# Reading a nanobody interface, side chain by side chain

Our target is a PaaI family thioesterase from Halobacteria: MDAEDAWVPYYDLLGIDIETVADGYAAGRMAVTEQHSAAPGTEVAHGGAVASLADSVGYWAVSSANGGGLTPTVDLRLDYLAPGTDDLVGEAEVVRNGTSVGTVDVLVEREGDGETVALGRGTFKTGGSDTRGAWGGE

Our starting binder is this nanobody: QWQLVESGGGLVQAGGSLRLSCTASGFPFRRLKLGWYRQTAGNEREWVAFIRPSGRTNYADSVKGRFTISRDNAKNTVYLQMNSLKPEDTAVYYCAAETISDRELSWGQGTPVTVSS

Structure prediction before any mutation:
């Protein structure tokens, strides 16, 4: 499975680009603009935008460990440790890949200095469809 | 216990180049986020560059355009190519590694670099 196939329409809304998908690992980036802002007149990423990047890389990390199948999010917990004052890089690594759920560790950093913006864990449903189609289509 | 071993340090004249290497063993290299730090006497270690498992890189402003970090997953080795060296680049250079799941940095012993004017 290639990162090129790791796209949904929501990524165009948020400027998310999944750059790596392989063997229980995924990485991506989000260009932070005023539209992501947590406050008027700033480009500090809203916590929801940070969570969207984390969820995206978590999903593809688990999907890549499950034959590219649909692995919807069950839970995502993040500690927000620093402001998203730059473009963001997200990464996820599968910790456990079970028959019913897969878990990942997720990390979001500022692209320029590598400062940790958010750190957490996600749980994704496994054992479902073997297609990478959108929700409800496969 | 996995280990990081640096090499390639030495004495060089200003304007010259050096290539540092760091070989990692005992851990799946492809999952490591790898970096270089440097330290002068009496100061904290200063971040220089990172390379992520994805291959994406970051550089401190003081070295952008002059230093290049790269990795060779087949050789379990990360490199720092240092060009256009300045006396202020004189330091002990340390290789560092971490993973998403283990955020505590692991360190090599360091390799000294001296840039003479």
């Amino acid at each position: 499975m290639d990162a090129e196939d790791a796209w949904v329409p929501y990524y165009d809304l948020l400027g998310i680009d999944i750059e790596t998908v392989a063997d229980g690992y995924a990485a991506g980036r989000m260009a932070v603009t005023e539209q992501h802002s947590a406050a008027p007149g700033t480009e500090v990423a809203h916590g929801g935008a940070v969570a969207s990047l984390a969820d995206s890389v978590g999903y593809w990390a688990v999907s890549s460990a499950n034959g590219g199948g649909l692995t919807p999010t069950v839970d995502l917990r993040l500690d927000y440790l620093a402001p998203g004052t730059d473009d963001l890089v997200g990464e996820a690594e599968v910790v456990r890949n079970g028959t019913s759920v897969g878990t990942v560790d997720v990390l979001v950093e500022r692209e320029g200095d590598g400062e940790t913006v958010a750190l957490g864990r996600g749980t994704f449903k496994t054992g479902g469809s073997d297609t990478r189609g959108a929700w409800g289509g496969e | 216990q996995w280990q990081l071993v640096e090499s390639g340090g030495g004495l060089v004249q200003a304007g010259g180049s050096l290539r540092l290497s760091c070989t990692a063993s005992g851990f799946p290299f492809r999952r490591l986020k790898l970096g270089w730090y440097r330290q002068t006497a009496g100061n904290e270690r200063e971040w220089v560059a990172f390379i992520r498992p994805s291959g994406r890189t970051n550089y401190a402003d003081s070295v952008k355009g002059r230093f290049t970090i790269s990795r060779d997953n087949a050789k379990n080795t990360v490199y720092l190519q240092m060009n256009s060296l300045k006396p202020e680049d004189t330091a002990v250079y340390y290789c560092a590694a971490e993973t998403i799941s283990d955020r505590e940095l692991s360190w090599g012993q360091g390799t000294p670099v001296t840039v003479s004017s």

The site is a stretch of strands and loops where acidic target residues, including E19, E91, E93, D105, E109 and E111, lie among the hydrophobic surfaces of Y25, A27, V89 and L107. Numbering is sequential along each chain, not an antibody scheme.

Nothing here is measured: every structure and binding effect is a model's prediction. Each candidate modifies the best design so far, the incumbent, and all substitutions are in the nanobody.

## Candidate 1

We begin with R30N, R56Y and I100L. In CDR1, R30 grazes target D23; in CDR2, R56 forms salt bridges with E19 and E111; in CDR3, I100 lies across E91–E93 and D105–L107.

Predicted binding is about the same, so the incumbent stays. The pose shifts: N30 has no steady partner, Y56 rests against target E111 and G112, and L100 keeps most of isoleucine's contacts. Gains and losses may cancel.

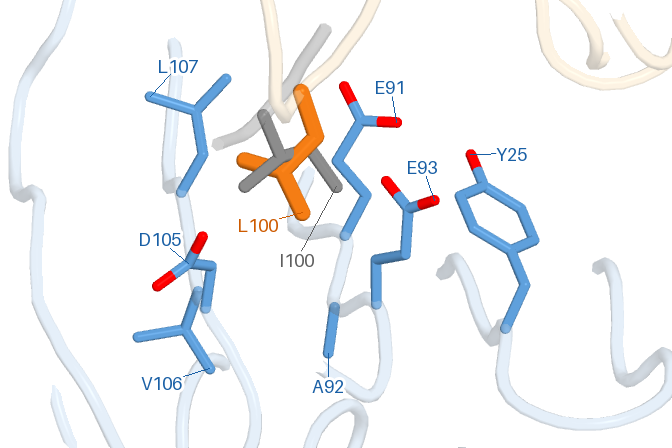
I100L beside target E91–E93 and D105–L107, with the old side chain gray, the new one orange and the target blue. Here and below, any dashes link polar atoms that lie close in one sampled model; the discussion ignores those that don't recur across predictions.

## Candidate 2

Now take I100V alone, shortening the side chain that spans those target strands.

The modelled interaction hardly changes, and we keep isoleucine. Valine loses target A92 and L107, but its backbone hydrogen-bonds to E93, perhaps compensating.

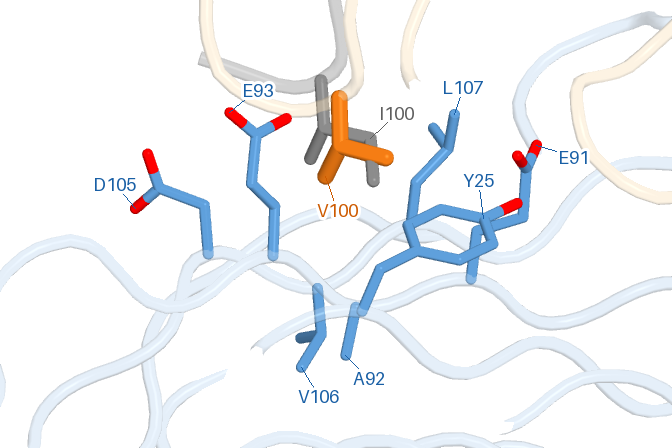
I100V with target E91–E93 and D105–L107.

## Candidate 3

Next is S54F in CDR2, where serine only brushes target T20, Y25 and A27.

This candidate is predicted to bind better and becomes the incumbent. The ring settles against target A27, V89 and E91, plausibly burying surface that serine leaves exposed. Elsewhere, binder F50 reaches target D113 and G114, while R52 loses its salt bridge to E91.

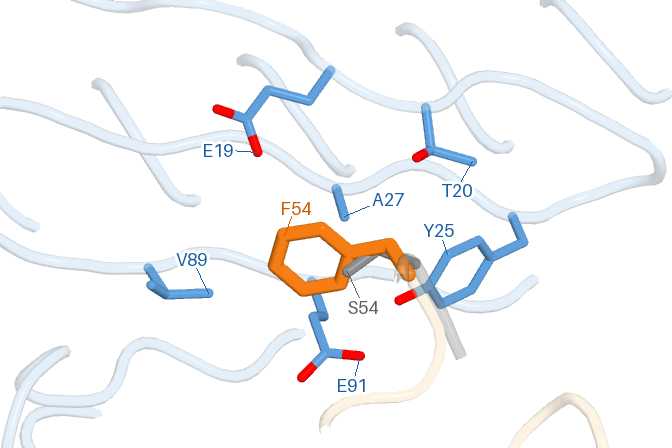
S54F near target A27, V89 and E91.

## Candidate 4

F54Y adds a hydroxyl to the ring lying against target A27, V89 and E91.

The modelled interaction gets stronger, and we carry tyrosine forward. It keeps those contacts, reaches T20 and Y25, and hydrogen-bonds to E19. A ring with a polar tip probably suits this hydrophobic patch with its acidic rim.

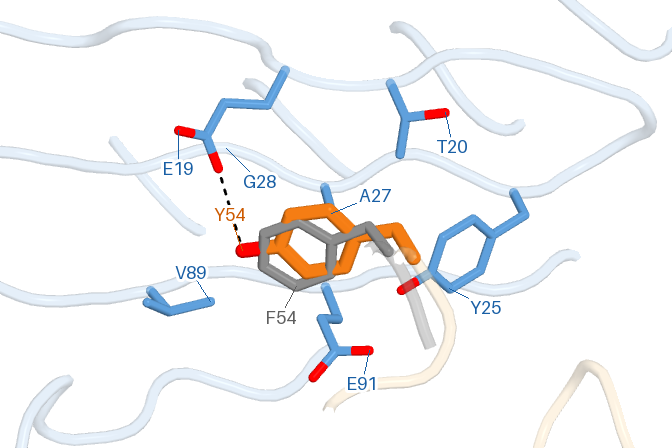
F54Y among target E19, T20, Y25, A27, V89 and E91.

## Candidate 5

I100V returns in this new background, where isoleucine touches target Y25 as well as E91–E93 and D105–L107.

This time it is predicted to bind worse, and we drop it. Valine misses Y25, A92 and L107 without gaining the earlier backbone hydrogen bond. The cost of shortening apparently depends on the surroundings.

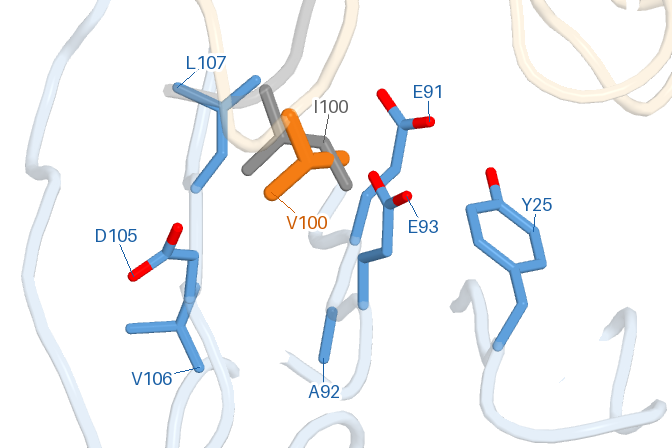
I100V alongside target Y25, A92 and L107.

## Candidate 6

Consider R52Y in CDR2. The arginine touches target V89, pairs with E109 and hydrogen-bonds to the backbone of R110 and E111.

The modelled interaction gets far weaker, so arginine stays. The variant cannot be placed reliably, leaving no contacts to inspect. Presumably neutral tyrosine cannot replace arginine's charge and spread of hydrogen-bond donors.

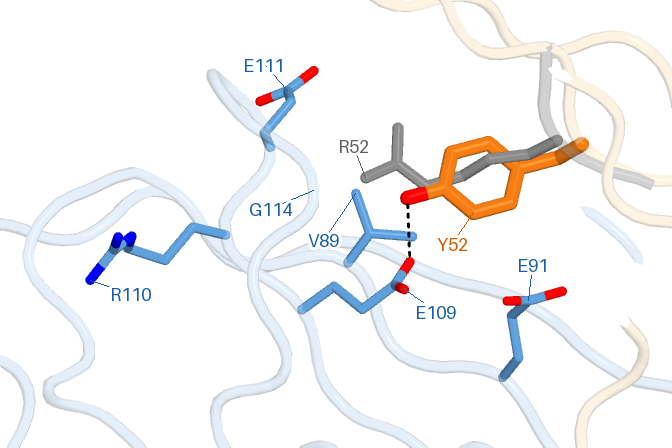
R52Y with target V89, E109, R110 and E111.

## Candidate 7

Here P28D comes with N58G. P28 in CDR1 has no stable target contact, while N58 in CDR2 leans on target G112.

The pair is predicted to bind better, and both substitutions stay. D28 finds no steady partner and G58 merely skims G112, although binder S101 regains a hydrogen bond to target D105. The direct contacts don't explain the gain, and we cannot credit either substitution alone.

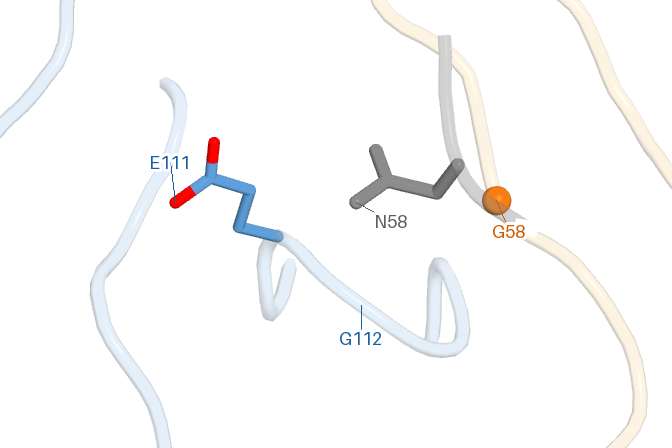
N58G beside target E111 and G112.

## Candidate 8

Now we combine R31K, Y54S and G58N. R31 in CDR1 hydrogen-bonds to target D23's backbone and touches Y25; Y54 covers A27, V89 and E91; G58 skims G112.

Predicted binding is much worse, and the incumbent holds. K31 pairs with target E93 instead, S54 makes little contact, and N58 hydrogen-bonds to E111's backbone. The losses at 31 and 54 may contribute, but we cannot separate the three changes.

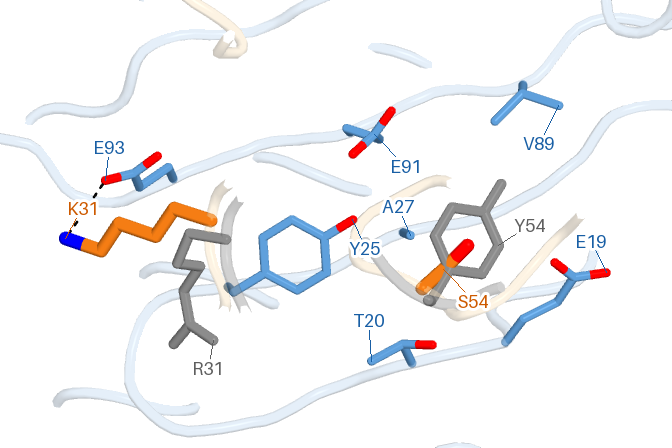
Y54S and R31K near target Y25, A27, V89 and E93.

## Candidate 9

K33Y replaces a CDR1 lysine that forms a salt bridge with target E109.

The modelled interaction weakens sharply, so we keep lysine. Tyrosine hydrogen-bonds to target E91 and touches L107, but the lysine's bridge is gone, as are binder R52's bonds to the target backbone. The ring may disturb that polar network.

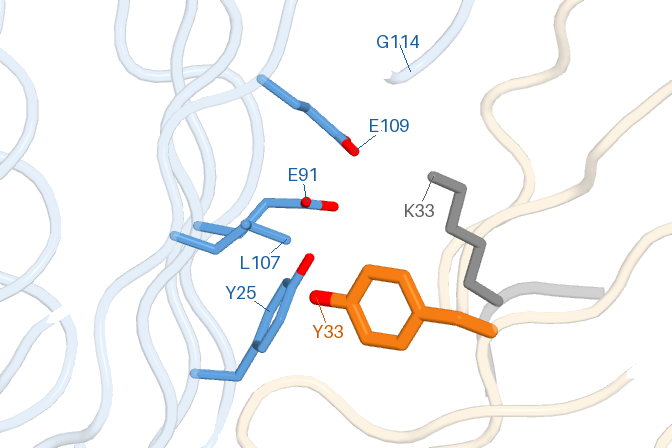
K33Y among target E91, L107 and E109.

## Candidate 10

Take R31L, K33R and Y54S together. On the target, R31 engages D23 and Y25, K33 pairs with E109, and Y54 covers the patch around A27.

This combination is predicted to bind worse and is set aside. L31 retains only Y25, and S54 loses the ring's coverage. R33 bridges to E91 and E109, while binder R103 loses its own E109 bridge, so new charge pairs may partly displace existing ones.

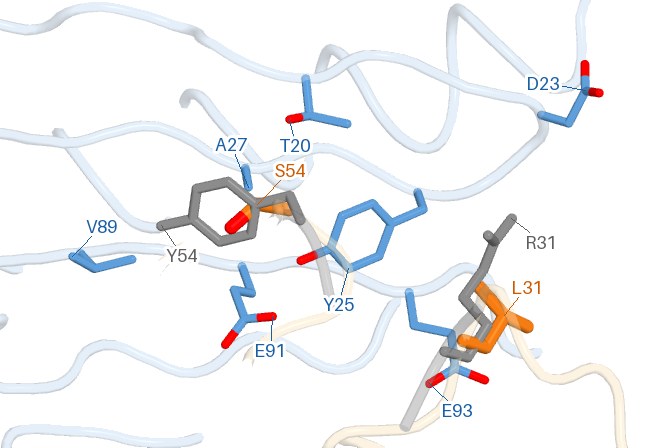
Y54S and R31L with target D23, Y25, A27 and V89.

## Candidate 11

R31M and I100R change the arginine at target D23 and Y25, and the isoleucine spanning the target strands.

The model predicts far worse binding, and neither substitution survives. No dependable pose emerges. Arginine may fit poorly at 100 despite the nearby acids, though losing R31 could also matter.

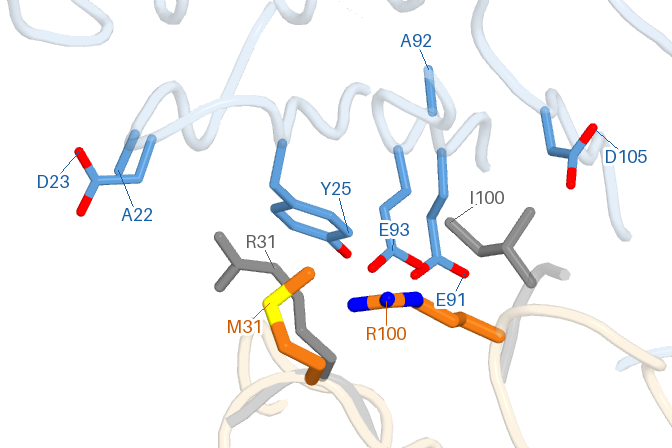
I100R and R31M laid onto the earlier design's pose, near target D23, Y25, E93 and D105.

## Candidate 12

Now R31L comes alone, replacing the arginine that meets target D23's backbone and Y25.

The modelled interaction gets weaker, and R31 remains. Leucine still touches Y25, but its side chain cannot donate a hydrogen bond to D23. With no other contacts changing, that bond or the positive charge probably matters.

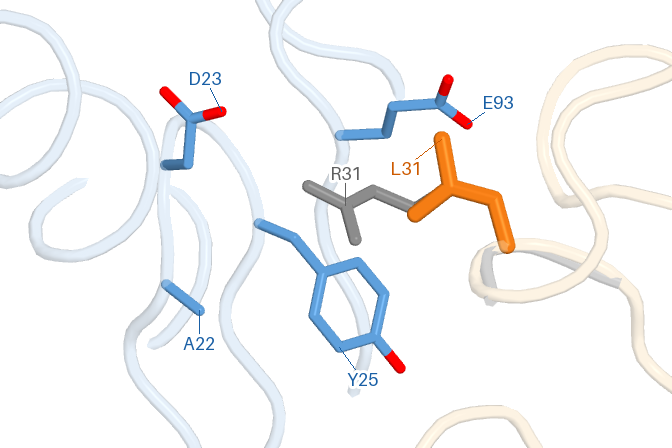
R31L beside target D23 and Y25.

## Candidate 13

Next come Y54S, E98N and I100V. Y54 covers target A27, V89 and E91; E98 in CDR3 has no lasting contact; I100 spans the strands and reaches Y25.

Together they are predicted to bind better, giving a new incumbent. S54 makes scant contact, N98 has no steady partner, and V100 now retains target L107. Binder S101 also nestles against target D105.

Removing a negative charge near an acidic surface may outweigh the lost packing. But E98N is not isolated, and the contacts alone don't explain the result.

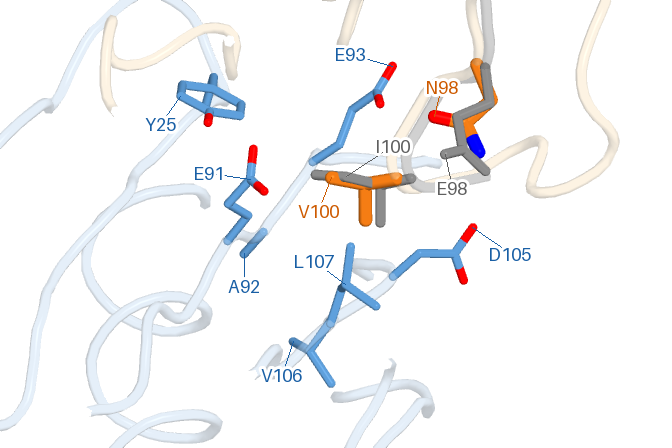
I100V and E98N with target E91–E93 and D105–L107.

## Candidate 14

Consider R31Y, V100I and S101R. R31 meets target D23 and Y25, V100 rests on the strands, and S101 hydrogen-bonds to D105.

Predicted binding worsens, leaving the incumbent in place. I100 recovers target Y25 and A92, but Y31 loses the D23 bond. R101 touches D105 without hydrogen-bonding and approaches target R121. Lost bonds and charge repulsion are plausible causes.

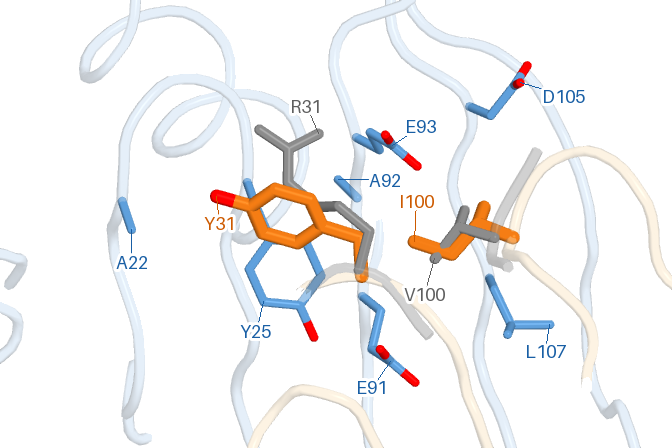
V100I and R31Y near target Y25, A92, E93 and L107.

## Candidate 15

Here we have R52M, T57R and V100K. R52 engages target V89 and E109–E111, T57 in CDR2 grazes E111, and V100 sits on the strands.

The modelled interaction becomes much weaker, and we discard all three. The placement is too uncertain to read. Candidates 6 and 11 suggest two suspects: losing R52, and putting a long, charged side chain at 100.

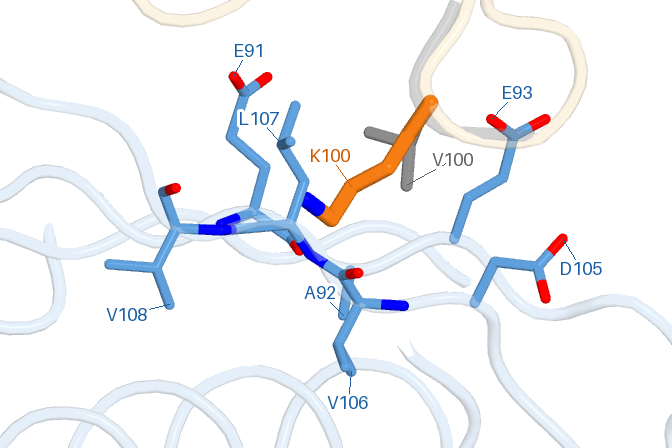
V100K laid onto the earlier design's pose, beside target E91–E93 and D105–V108.

## Candidate 16

K33R and S54D alter the lysine paired with target E109 and the serine brushing T20, Y25 and A27.

This candidate is predicted to bind far worse, so the incumbent stands. R33 preserves the salt bridge, while D54 touches A27 and sits near negatively charged E19. Repulsion is a likely cause, though arginine's bulk may contribute.

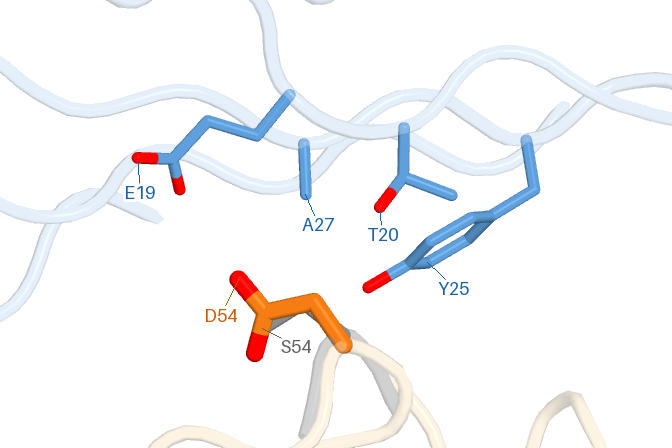
S54D with target E19, T20, Y25 and A27.

## What this target wants

The best design overall is candidate 13: QWQLVESGGGLVQAGGSLRLSCTASGFDFRRLKLGWYRQTAGNEREWVAFIRPSGRTGYADSVKGRFTISRDNAKNTVYLQMNSLKPEDTAVYYCAANTVSDRELSWGQGTPVTVSS

It carries P28D, N58G, E98N and I100V, with serine back at 54. It is predicted to bind far better than the start, through a confidently modelled interface.

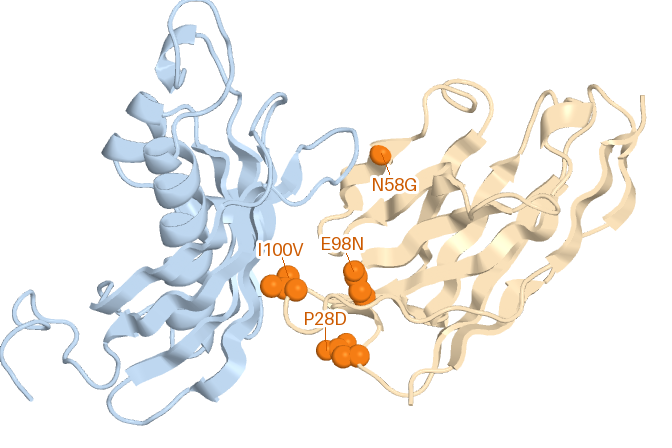
The final complex, with the target pale blue, the binder pale orange and side chains that differ from the start as orange spheres.

The predictions favor well-placed positive side chains on the binder: R31 at target D23's backbone, K33 at E109, and R52 at E109 and the neighboring backbone. Binder R30, R56 and R103 supply further salt bridges.

They also favor a branched hydrophobic residue at 100, lying across the strands, and probably a small hydrogen-bond donor at 101, facing target D105. At 54, an aromatic ring helps as a single substitution, although the best design manages with serine.

They argue against tyrosine at 33 or 52 and leucine at 31. Less certainly, because these changes come only in combinations, they disfavor an acid at 54 and long positive side chains at 100 or 101. Even on this acidic surface, positive charge seems to help only where it fits.